The binder covers a largely hydrophobic surface of the type II methyltransferase M.AquIA from Picosynechococcus sp., where helices and strands meet and charged loops line the rim. It is a 64-residue minibinder with three helices. All structures and binding effects described here are inferred by computation, not observed in experiments.

Target sequence: MEKKLISLFSGAGGMDIGFHAAGFSTAVAVEQDPSCCNTLRLNMPDTPVIEGDITSITTQVILEAAKVNPLEIDLVIGGPPCQSFSLAGKRMGMDDPRGMLVLEFLRVVREALPKCFVMENVKGMINWSKGKALEAIMTEASQPIKYAGKEYKYAVSYHVLNAADFGVPQFRERVFIVGNRLGKTFQFPEPTHGPSNQARQIDLFGKQLKPYKTVQDAISTLPPATPPSAMALRVSQTIKDRIKNHGY

Starting binder sequence: DDLLDAMFGIIMGALVFTLYDGSAEDVKKFFDKALKNAPEELKEEIKEALENARKRAERKLAKQ

Predicted structure:
Amino acid sequence: MEKKLISLFSGAGGMDIGFHAAGFSTAVAVEQDPSCCNTLRLNMPDTPVIEGDITSITTQVILEAAKVNPLEIDLVIGGPPCQSFSLAGKRMGMDDPRGMLVLEFLRVVREALPKCFVMENVKGMINWSKGKALEAIMTEASQPIKYAGKEYKYAVSYHVLNAADFGVPQFRERVFIVGNRLGKTFQFPEPTHGPSNQARQIDLFGKQLKPYKTVQDAISTLPPATPPSAMALRVSQTIKDRIKNHGY
Amino acid sequence: DDLLDAMFGIIMGALVFTLYDGSAEDVKKFFDKALKNAPEELKEEIKEALENARKRAERKLAKQ
Repeated sequence: MEKKLISLFSGAGGMDIGFHAAGFSTAVAVEQDPSCCNTLRLNMPDTPVIEGDITSITTQVILEAAKVNPLEIDLVIGGPPCQSFSLAGKRMGMDDPRGMLVLEFLRVVREALPKCFVMENVKGMINWSKGKALEAIMTEASQPIKYAGKEYKYAVSYHVLNAADFGVPQFRERVFIVGNRLGKTFQFPEPTHGPSNQARQIDLFGKQLKPYKTVQDAISTLPPATPPSAMALRVSQTIKDRIKNHGY
Repeated sequence: DDLLDAMFGIIMGALVFTLYDGSAEDVKKFFDKALKNAPEELKEEIKEALENARKRAERKLAKQ
């Protein structure tokens, strides 16, 4: 059965495309950048795209566009920008206007009460304000929520993923924060590749990591490299074609 | 870039999808669907990551 998501800070929808391939559909996207919104509308012509500043958009407006009530949406995803900066917000990190966008993601989560949520950010976030930013995010995401006479609480965990750990010859690190109110423990994906010095080590389950791929390893098996934006468009179309052709 | 975001989205999406139903048969079904929809350039990488997750889930069930 198809699961529905709310996409916040959607960008051009790269993660949305991946979640779609995994069996989700986007019920509504919220994005501020007009160019990104145009891309989202091209890739998802039947999906409402709310173009605007999320600080001025209520969760009710988002839920109405998605045609769901609180508790009904399966997933909220997004990558809110997180930057430390400015004097008034500089002392605490979380008072920074860019740090407030992370809190806007959590506002939507805590008001829409999705079954699960996934927040993505740059790895540097875990060290922002000497770790206090991450601590505040985890604390806020985990606070009990009272709604309609009942209390809800998210089990929240985080992990840093690196694309190189999965056989892509590019180091791209991202922190993922995952929560659910289903009483489940989320287990992050295990790496398949690692540094060459770890190739002699066997993981806890007897599985040996492959050495990280180099650009040279990848080129020997592929045609000449294409620009990343061209590849992103091709990937988007390939995923849409597969979903359409299989009727899922 | 967008290709890497899509890869993370497929792997994470498949794993998150199992939170709604945890049966071993349903996990395989979800992973097969995600892999079928995966872009050809990343299909082997995604397959290996999902196989690790499936084997981990099987070990956990065997210990219950």

Each trial mutates the running best, initially the starting binder, and is compared with it.

Trial 1 makes R56E, and the short version is that binding is predicted to be far worse. Binder Arg56, in helix 3, hydrogen-bonds to the backbone of target Gln187 and Phe188 and forms a salt bridge with target Glu190. Glutamate only grazes Gln187. It cannot donate those hydrogen bonds and brings a negative charge near Glu190, which probably explains the loss. The starting binder is retained.

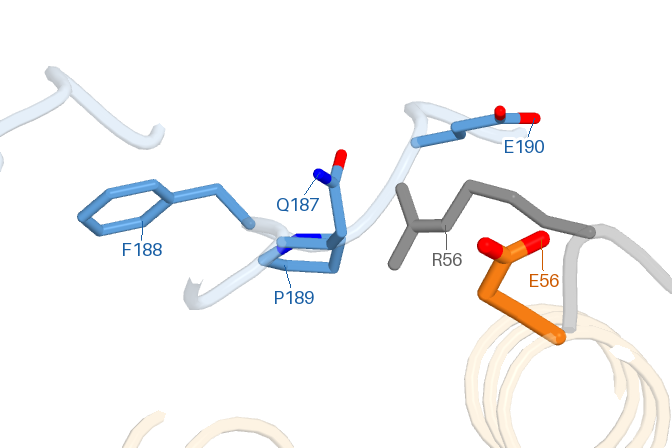
R56E beside target Gln187, Phe188 and Glu190, with the old side chain gray, the new one orange and target residues blue. Dashes in these pictures mark polar contacts in a single prediction; the discussion ignores those that don't recur across predictions.

Trial 2 assesses Y20L and F30M; the binder is predicted to outperform the running best. Leu20 keeps the tyrosine's packing against target Lys3, Phe24 and Lys115, but gives up Cys116, Leu182 and a hydrogen bond to the Asp74 backbone. In helix 2, Met30 reaches target Ala22, whereas Phe30 has no stable contact. Binder Val16 also gains target Phe24 and Leu75. Better nonpolar packing may outweigh the lost bond, although neither mutation can be credited alone. Both are carried forward.

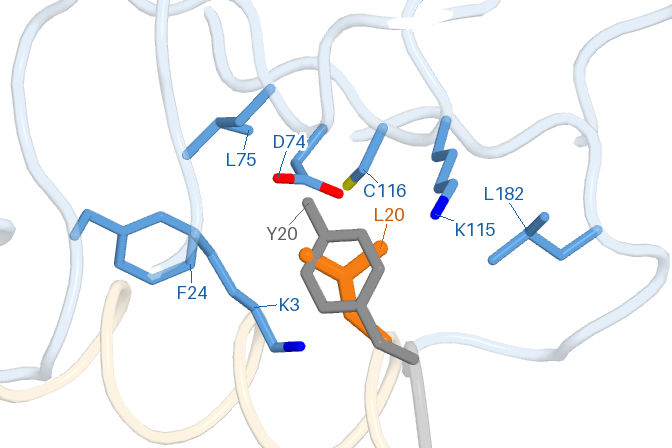
Y20L among target Lys3, Phe24, Asp74 and Lys115.

In trial 3, F17Y, A34I, L42I and E45I are expected to leave binding about as it is. Tyr17 preserves packing on target Lys3, Gly23 and Phe24 and adds a hydrogen bond to the Met1 backbone. Ile34 settles against target Ala22, while Ile42 makes no lasting contact. Ile45 stays on target Phe166 and exchanges Gly167 for Val168, but forfeits the salt bridge to Lys213. Gains and losses may cancel, and none of the mutations is kept.

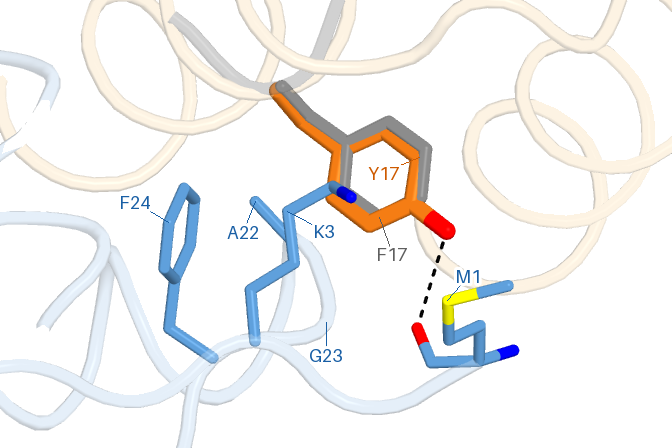
F17Y near target Met1, Lys3, Gly23 and Phe24.

Trial 4, D1Y with F8L, amounts to a predicted setback. Binder Phe8 lies against target Leu161, Asn162, Ala163 and Phe176; leucine retains only Phe176 of these and picks up Phe166. Tyr1 finds target Ile17, whereas Asp1 merely brushes target Arg172. Removing a broad aromatic ring from a hydrophobic patch is a plausible cause, though it is not tested separately. The running best stands.

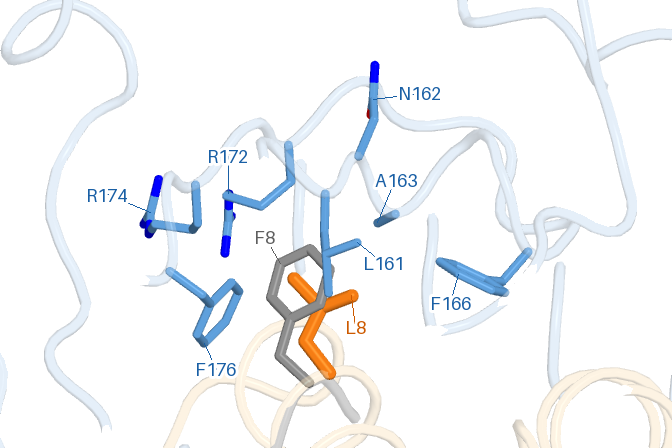
F8L with target Leu161, Ala163, Phe166 and Phe176.

In trial 5, D5I, G9M, G13V and L20N seem to diminish predicted affinity greatly. The variant cannot be placed reliably on the target, so its contacts are unknown. In the running best, Asp5 rests on target Gly14, Gly9 and Gly13 both lie close to target Phe19, and Leu20 covers target Phe24. Larger side chains could crowd the target, and asparagine could spoil nonpolar packing, but these effects cannot be separated. The set is discarded.

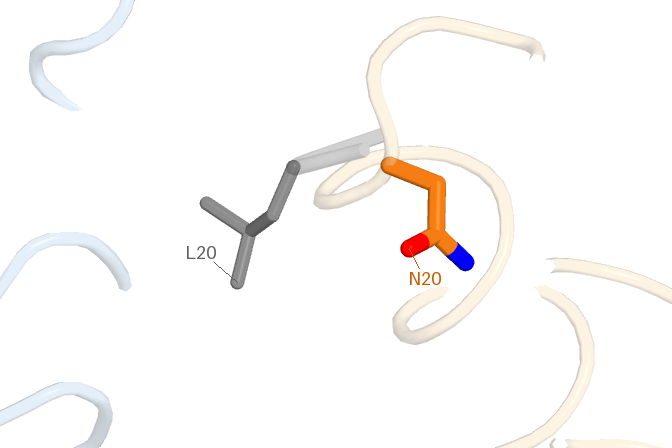
L20N, with the old binder overlaid on the new pose and no target residue near enough to draw.

Trial 6 makes F17Y alone, and the prediction, in short, is worse binding. Tyr17 holds target Lys3 and Phe24 but loses Gly23, and the hydrogen bond seen in trial 3 is absent. Binder Asp21 also loses its salt bridge to target Lys3. The added hydroxyl may unsettle this corner, a cost that the accompanying mutations perhaps offset in trial 3. Phe17 stays.

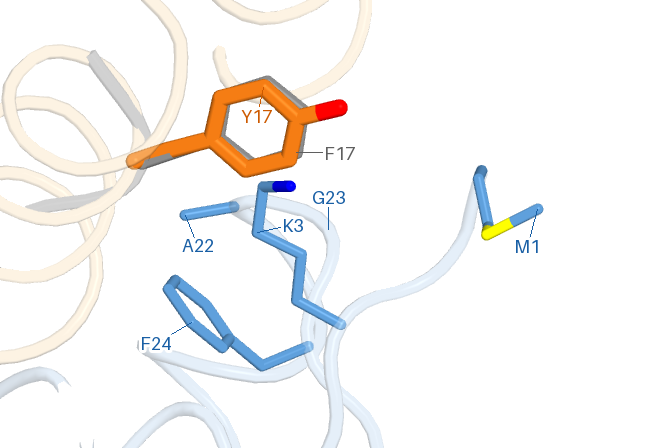
F17Y beside target Lys3, Gly23 and Phe24.

Trial 7 assesses L4M, A6Q, M12I and L15S; the modelled binder performs much like the running best. Met4 keeps target Val168 and Arg172 but not Ala163, and Gln6 packs against target Gly14 and Ile17, which alanine hardly reaches. Ile12 trades target Phe186 and Phe188 for Phe19 and Val118, so its surroundings remain hydrophobic. Ser15 keeps target Phe186 while releasing Phe188 and Pro189. Packing appears to be redistributed without net benefit, and the set is not adopted.

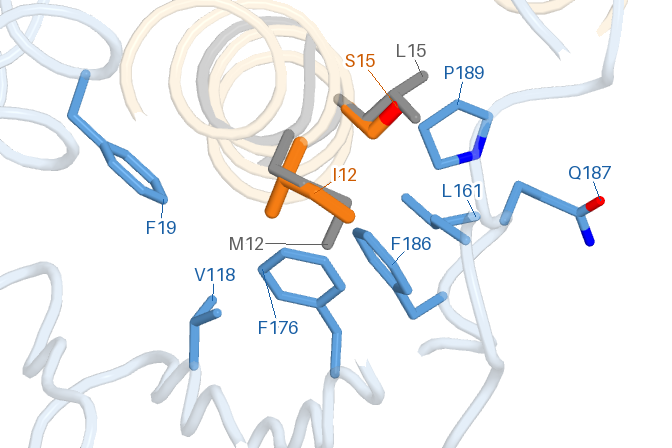
M12I and L15S with target Phe19, Val118, Phe176 and Phe186.

In trial 8, L15S alone is expected to leave binding essentially unchanged. Serine again touches only target Phe186, where leucine also covers Phe188 and Pro189. Elsewhere, binder Asp1 and Asp5 gain salt bridges to target Arg174. Either the leucine's extra packing contributes little or such adjustments compensate for it. The running best is unaltered.

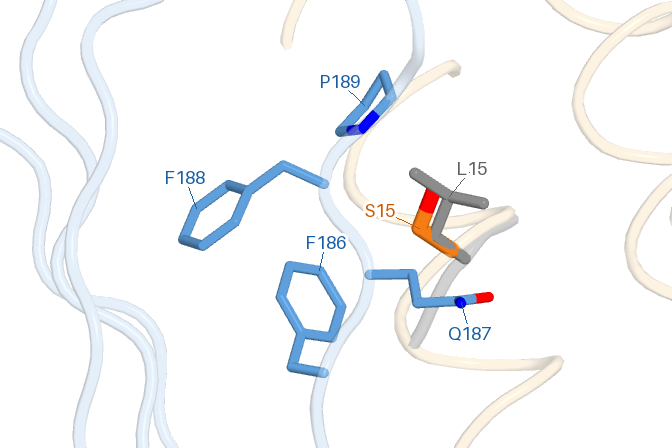
L15S next to target Phe186, Phe188 and Pro189.

Trial 9, A53I, can be summarized as a slight computed improvement. Neither alanine nor isoleucine at this helix 3 position makes a persistent target contact. Binder Met12 loses target Pro189, binder Val16 loses target Phe186, and binder Arg56 loses its salt bridge to target Glu190, so the contacts do not explain the gain. A53I is carried forward.

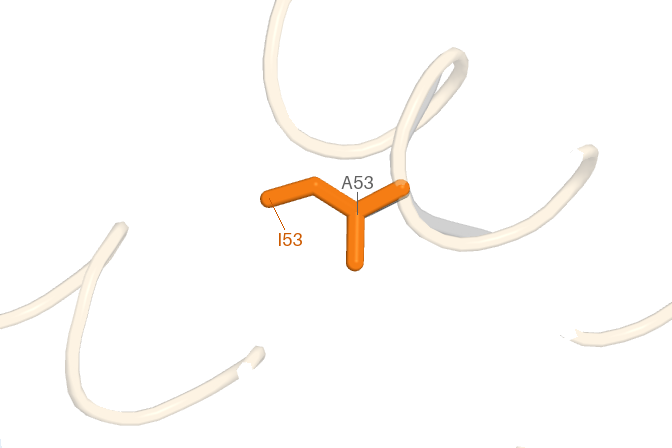
A53I, with no target residue close enough to be shown.

In trial 10, A6L, F17V, D21Q and K60G seem to lower modelled affinity. Leu6 gains target Ile17 and Met231, but Val17 keeps only target Phe24, losing Lys3 and Gly23. Gln21 lacks the charge that pairs Asp21 with target Lys3, and Gly60 drops the lysine's hydrogen bond to target Gln187. A looser hold around Lys3, which binder Leu20 also leaves, may contribute. None of these mutations is retained.

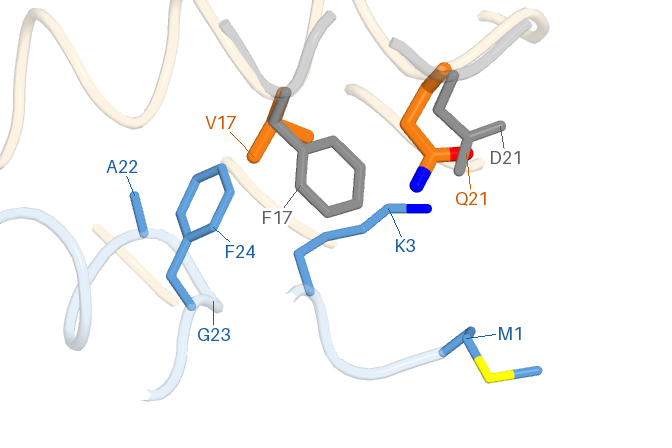
F17V and D21Q near target Lys3, Gly23 and Phe24.

Trial 11 makes E41L and E48D, and the brief forecast is little or no change in binding. Binder position 41, in a loop, moves from target Met231 to Ile239. Asp48 reproduces the glutamate's packing on target Thr192 and its salt bridge to Lys210, suggesting that either acidic side chain can serve. The pair is set aside.

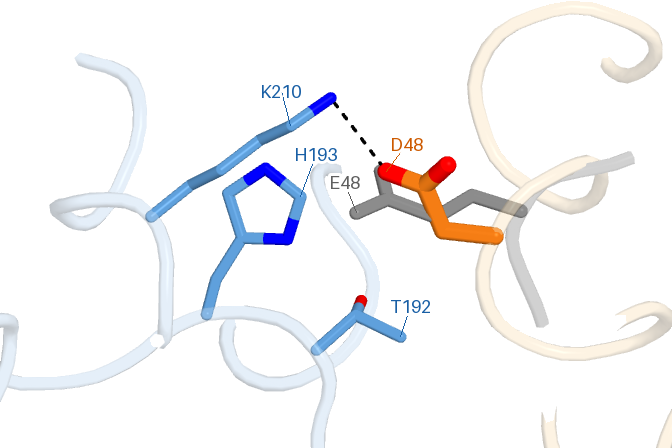
E48D with target Thr192, His193 and Lys210.

Trial 12 assesses I11M and G13K; the binder is predicted to fall far short of the running best. No trustworthy bound arrangement emerges. Before mutation, Ile11 packs against target Phe166 and Pro189, and Gly13 skims target Phe19, Ala22 and Phe24. A long, charged lysine would probably fit poorly in that close, nonpolar space. Trial 5 also replaces binder Gly13, which supports this reading without excluding a cost from I11M. Both mutations are dropped.

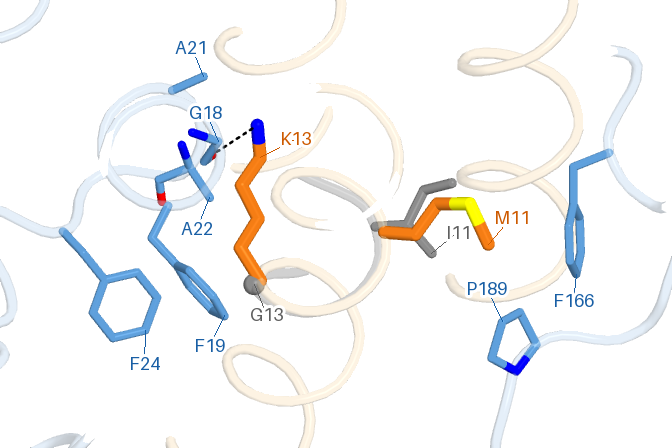
G13K and I11M with target Phe19, Ala22, Phe24, Phe166 and Pro189.

In trial 13, G9M, M12N, G13L and R56D are expected to weaken binding severely. The placement is again too uncertain to assign new contacts. Both glycines become bulky, polar asparagine replaces the methionine lying on target Leu161, Phe176, Phe186 and Phe188, and aspartate replaces the arginine bonded to the target backbone, echoing trial 1. Several of these changes could be harmful, and the running best is kept.

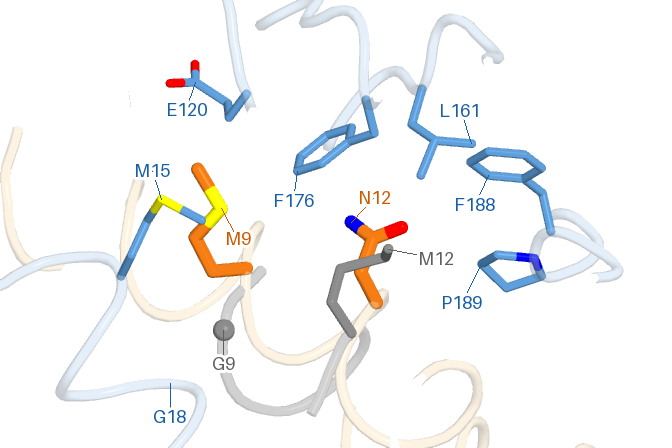
M12N and G9M among target Met15, Gly18, Leu161 and Phe176.

Trial 14, N52I, is in summary a neutral change in predicted binding. Binder Asn52 lies at the fringe of target Glu190, Pro191 and Thr192. Isoleucine packs against Glu190, while binder Lys60 loses its hydrogen bond to target Gln187. A nonpolar side chain apparently offers little at this polar edge, and it is not taken forward.

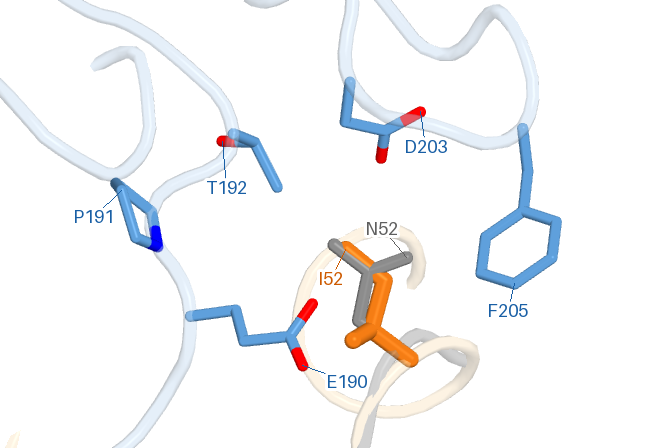
N52I beside target Glu190, Pro191 and Thr192.

In trial 15, L4I, D5N, M12I and K60E seem to leave computed affinity intact. Ile4 exchanges target Val168 for Gln170, and Asn5 adds target Met15 to its contact with Gly14. Ile12 shifts toward target Phe19 and Val118, as in trial 7, and Glu60 loses the hydrogen bond to target Gln187. Binder positions 4 and 12 thus appear to accept other aliphatic shapes. The running best does not change.

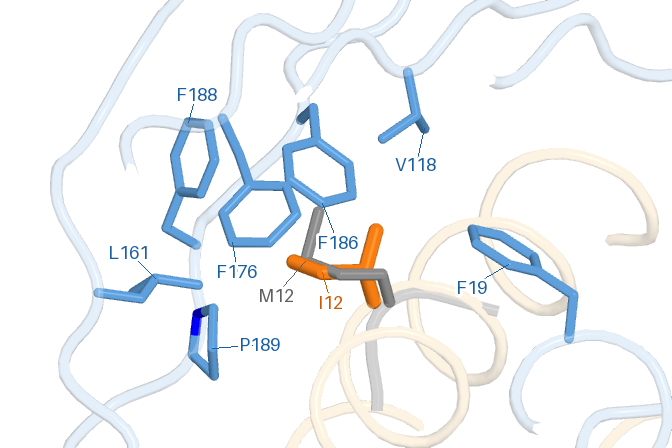
M12I among target Phe19, Val118, Leu161 and Phe176.

Trial 16 makes L3R and G9F, and the short version is no appreciable change in predicted binding. Binder position 3 moves from target Val235 to Ile239. Where Gly9 makes only glancing contact, Phe9 packs against target Gly14, Met15, Gly18, Phe19, Glu120 and Phe176. Losses elsewhere, including that of binder Leu19 on target Phe186, may balance this. Neither mutation is kept, but position 9 evidently has room for a ring, making bulk at binder position 13 the likelier problem in trials 5 and 13.

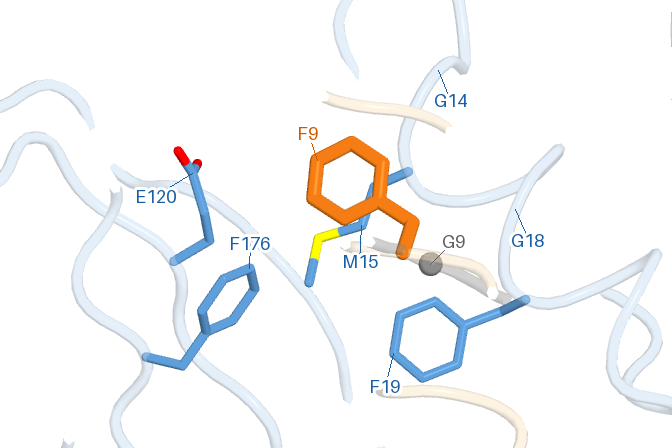
G9F with target Met15, Gly18, Phe19, Glu120 and Phe176.

Trial 17 assesses D2F, A6Q, L15S and D26N; the binder is predicted to slightly outperform the running best. Phe2 lies across target Ala12, Gly13 and Gly14, a stretch that Asp2 scarcely meets and whose small residues may offer a flat seat for a ring. Gln6 reaches target Ile17, Ser15 keeps target Phe186 and Pro189 but not Phe188, and position 26 goes from no stable contact to grazing target Met1. The new packing near the binder's N terminus may account for the gain, though no single mutation can be credited. All are carried forward.

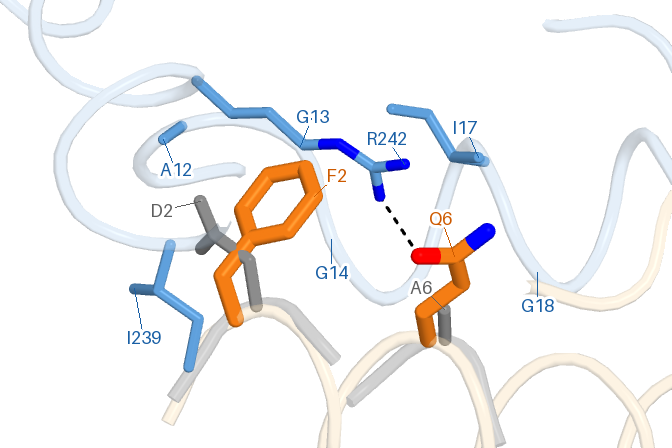
D2F and A6Q near target Ala12, Gly13, Gly14 and Ile17.

The trial 17 variant is the best overall. It carries D2F, A6Q, L15S, Y20L, D26N, F30M and A53I, has a confidently modelled interface, and is predicted to bind far better than the starting binder.

Final binder sequence: DFLLDQMFGIIMGASVFTLLDGSAENVKKMFDKALKNAPEELKEEIKEALENIRKRAERKLAKQ

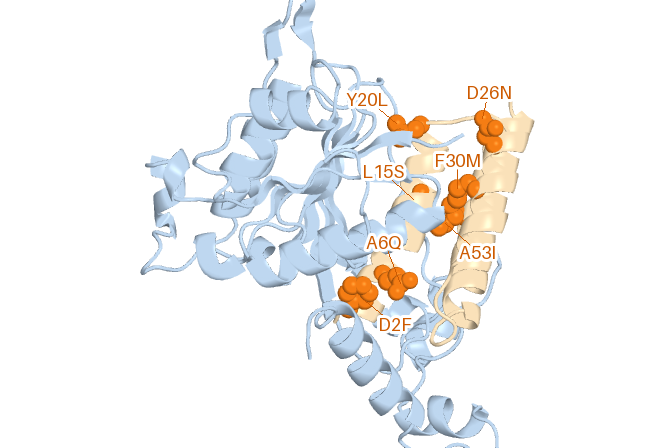
The whole final complex, with the target pale blue, the binder pale orange and side chains that differ from the start as orange spheres.

For this target, the predictions favor a hydrophobic face on binder helix 1. It places an aromatic Phe8 on target Leu161 and Phe176, Ile11 on target Phe166 and Pro189, methionine or isoleucine at position 12 against target Phe176, and Val16, Phe17 and Leu20 around target Phe24. At the rim they favor complementary charges: binder Arg56 by target Gln187, Phe188 and Glu190, binder Asp21 by target Lys3, and an acidic residue at position 48 by target Lys210. Binder Phe2, Gln6 and Met30 extend the packing within favorable combinations, Ile53 helps slightly without a direct contact, and positions 4, 9, 15 and 52 tolerate some variation. The predictions argue against an acid at binder position 56 and against tyrosine as a lone change at 17. On the evidence of combined mutations, they also disfavor smaller side chains at 8 and 17 and, most strongly, a larger residue in place of binder Gly13.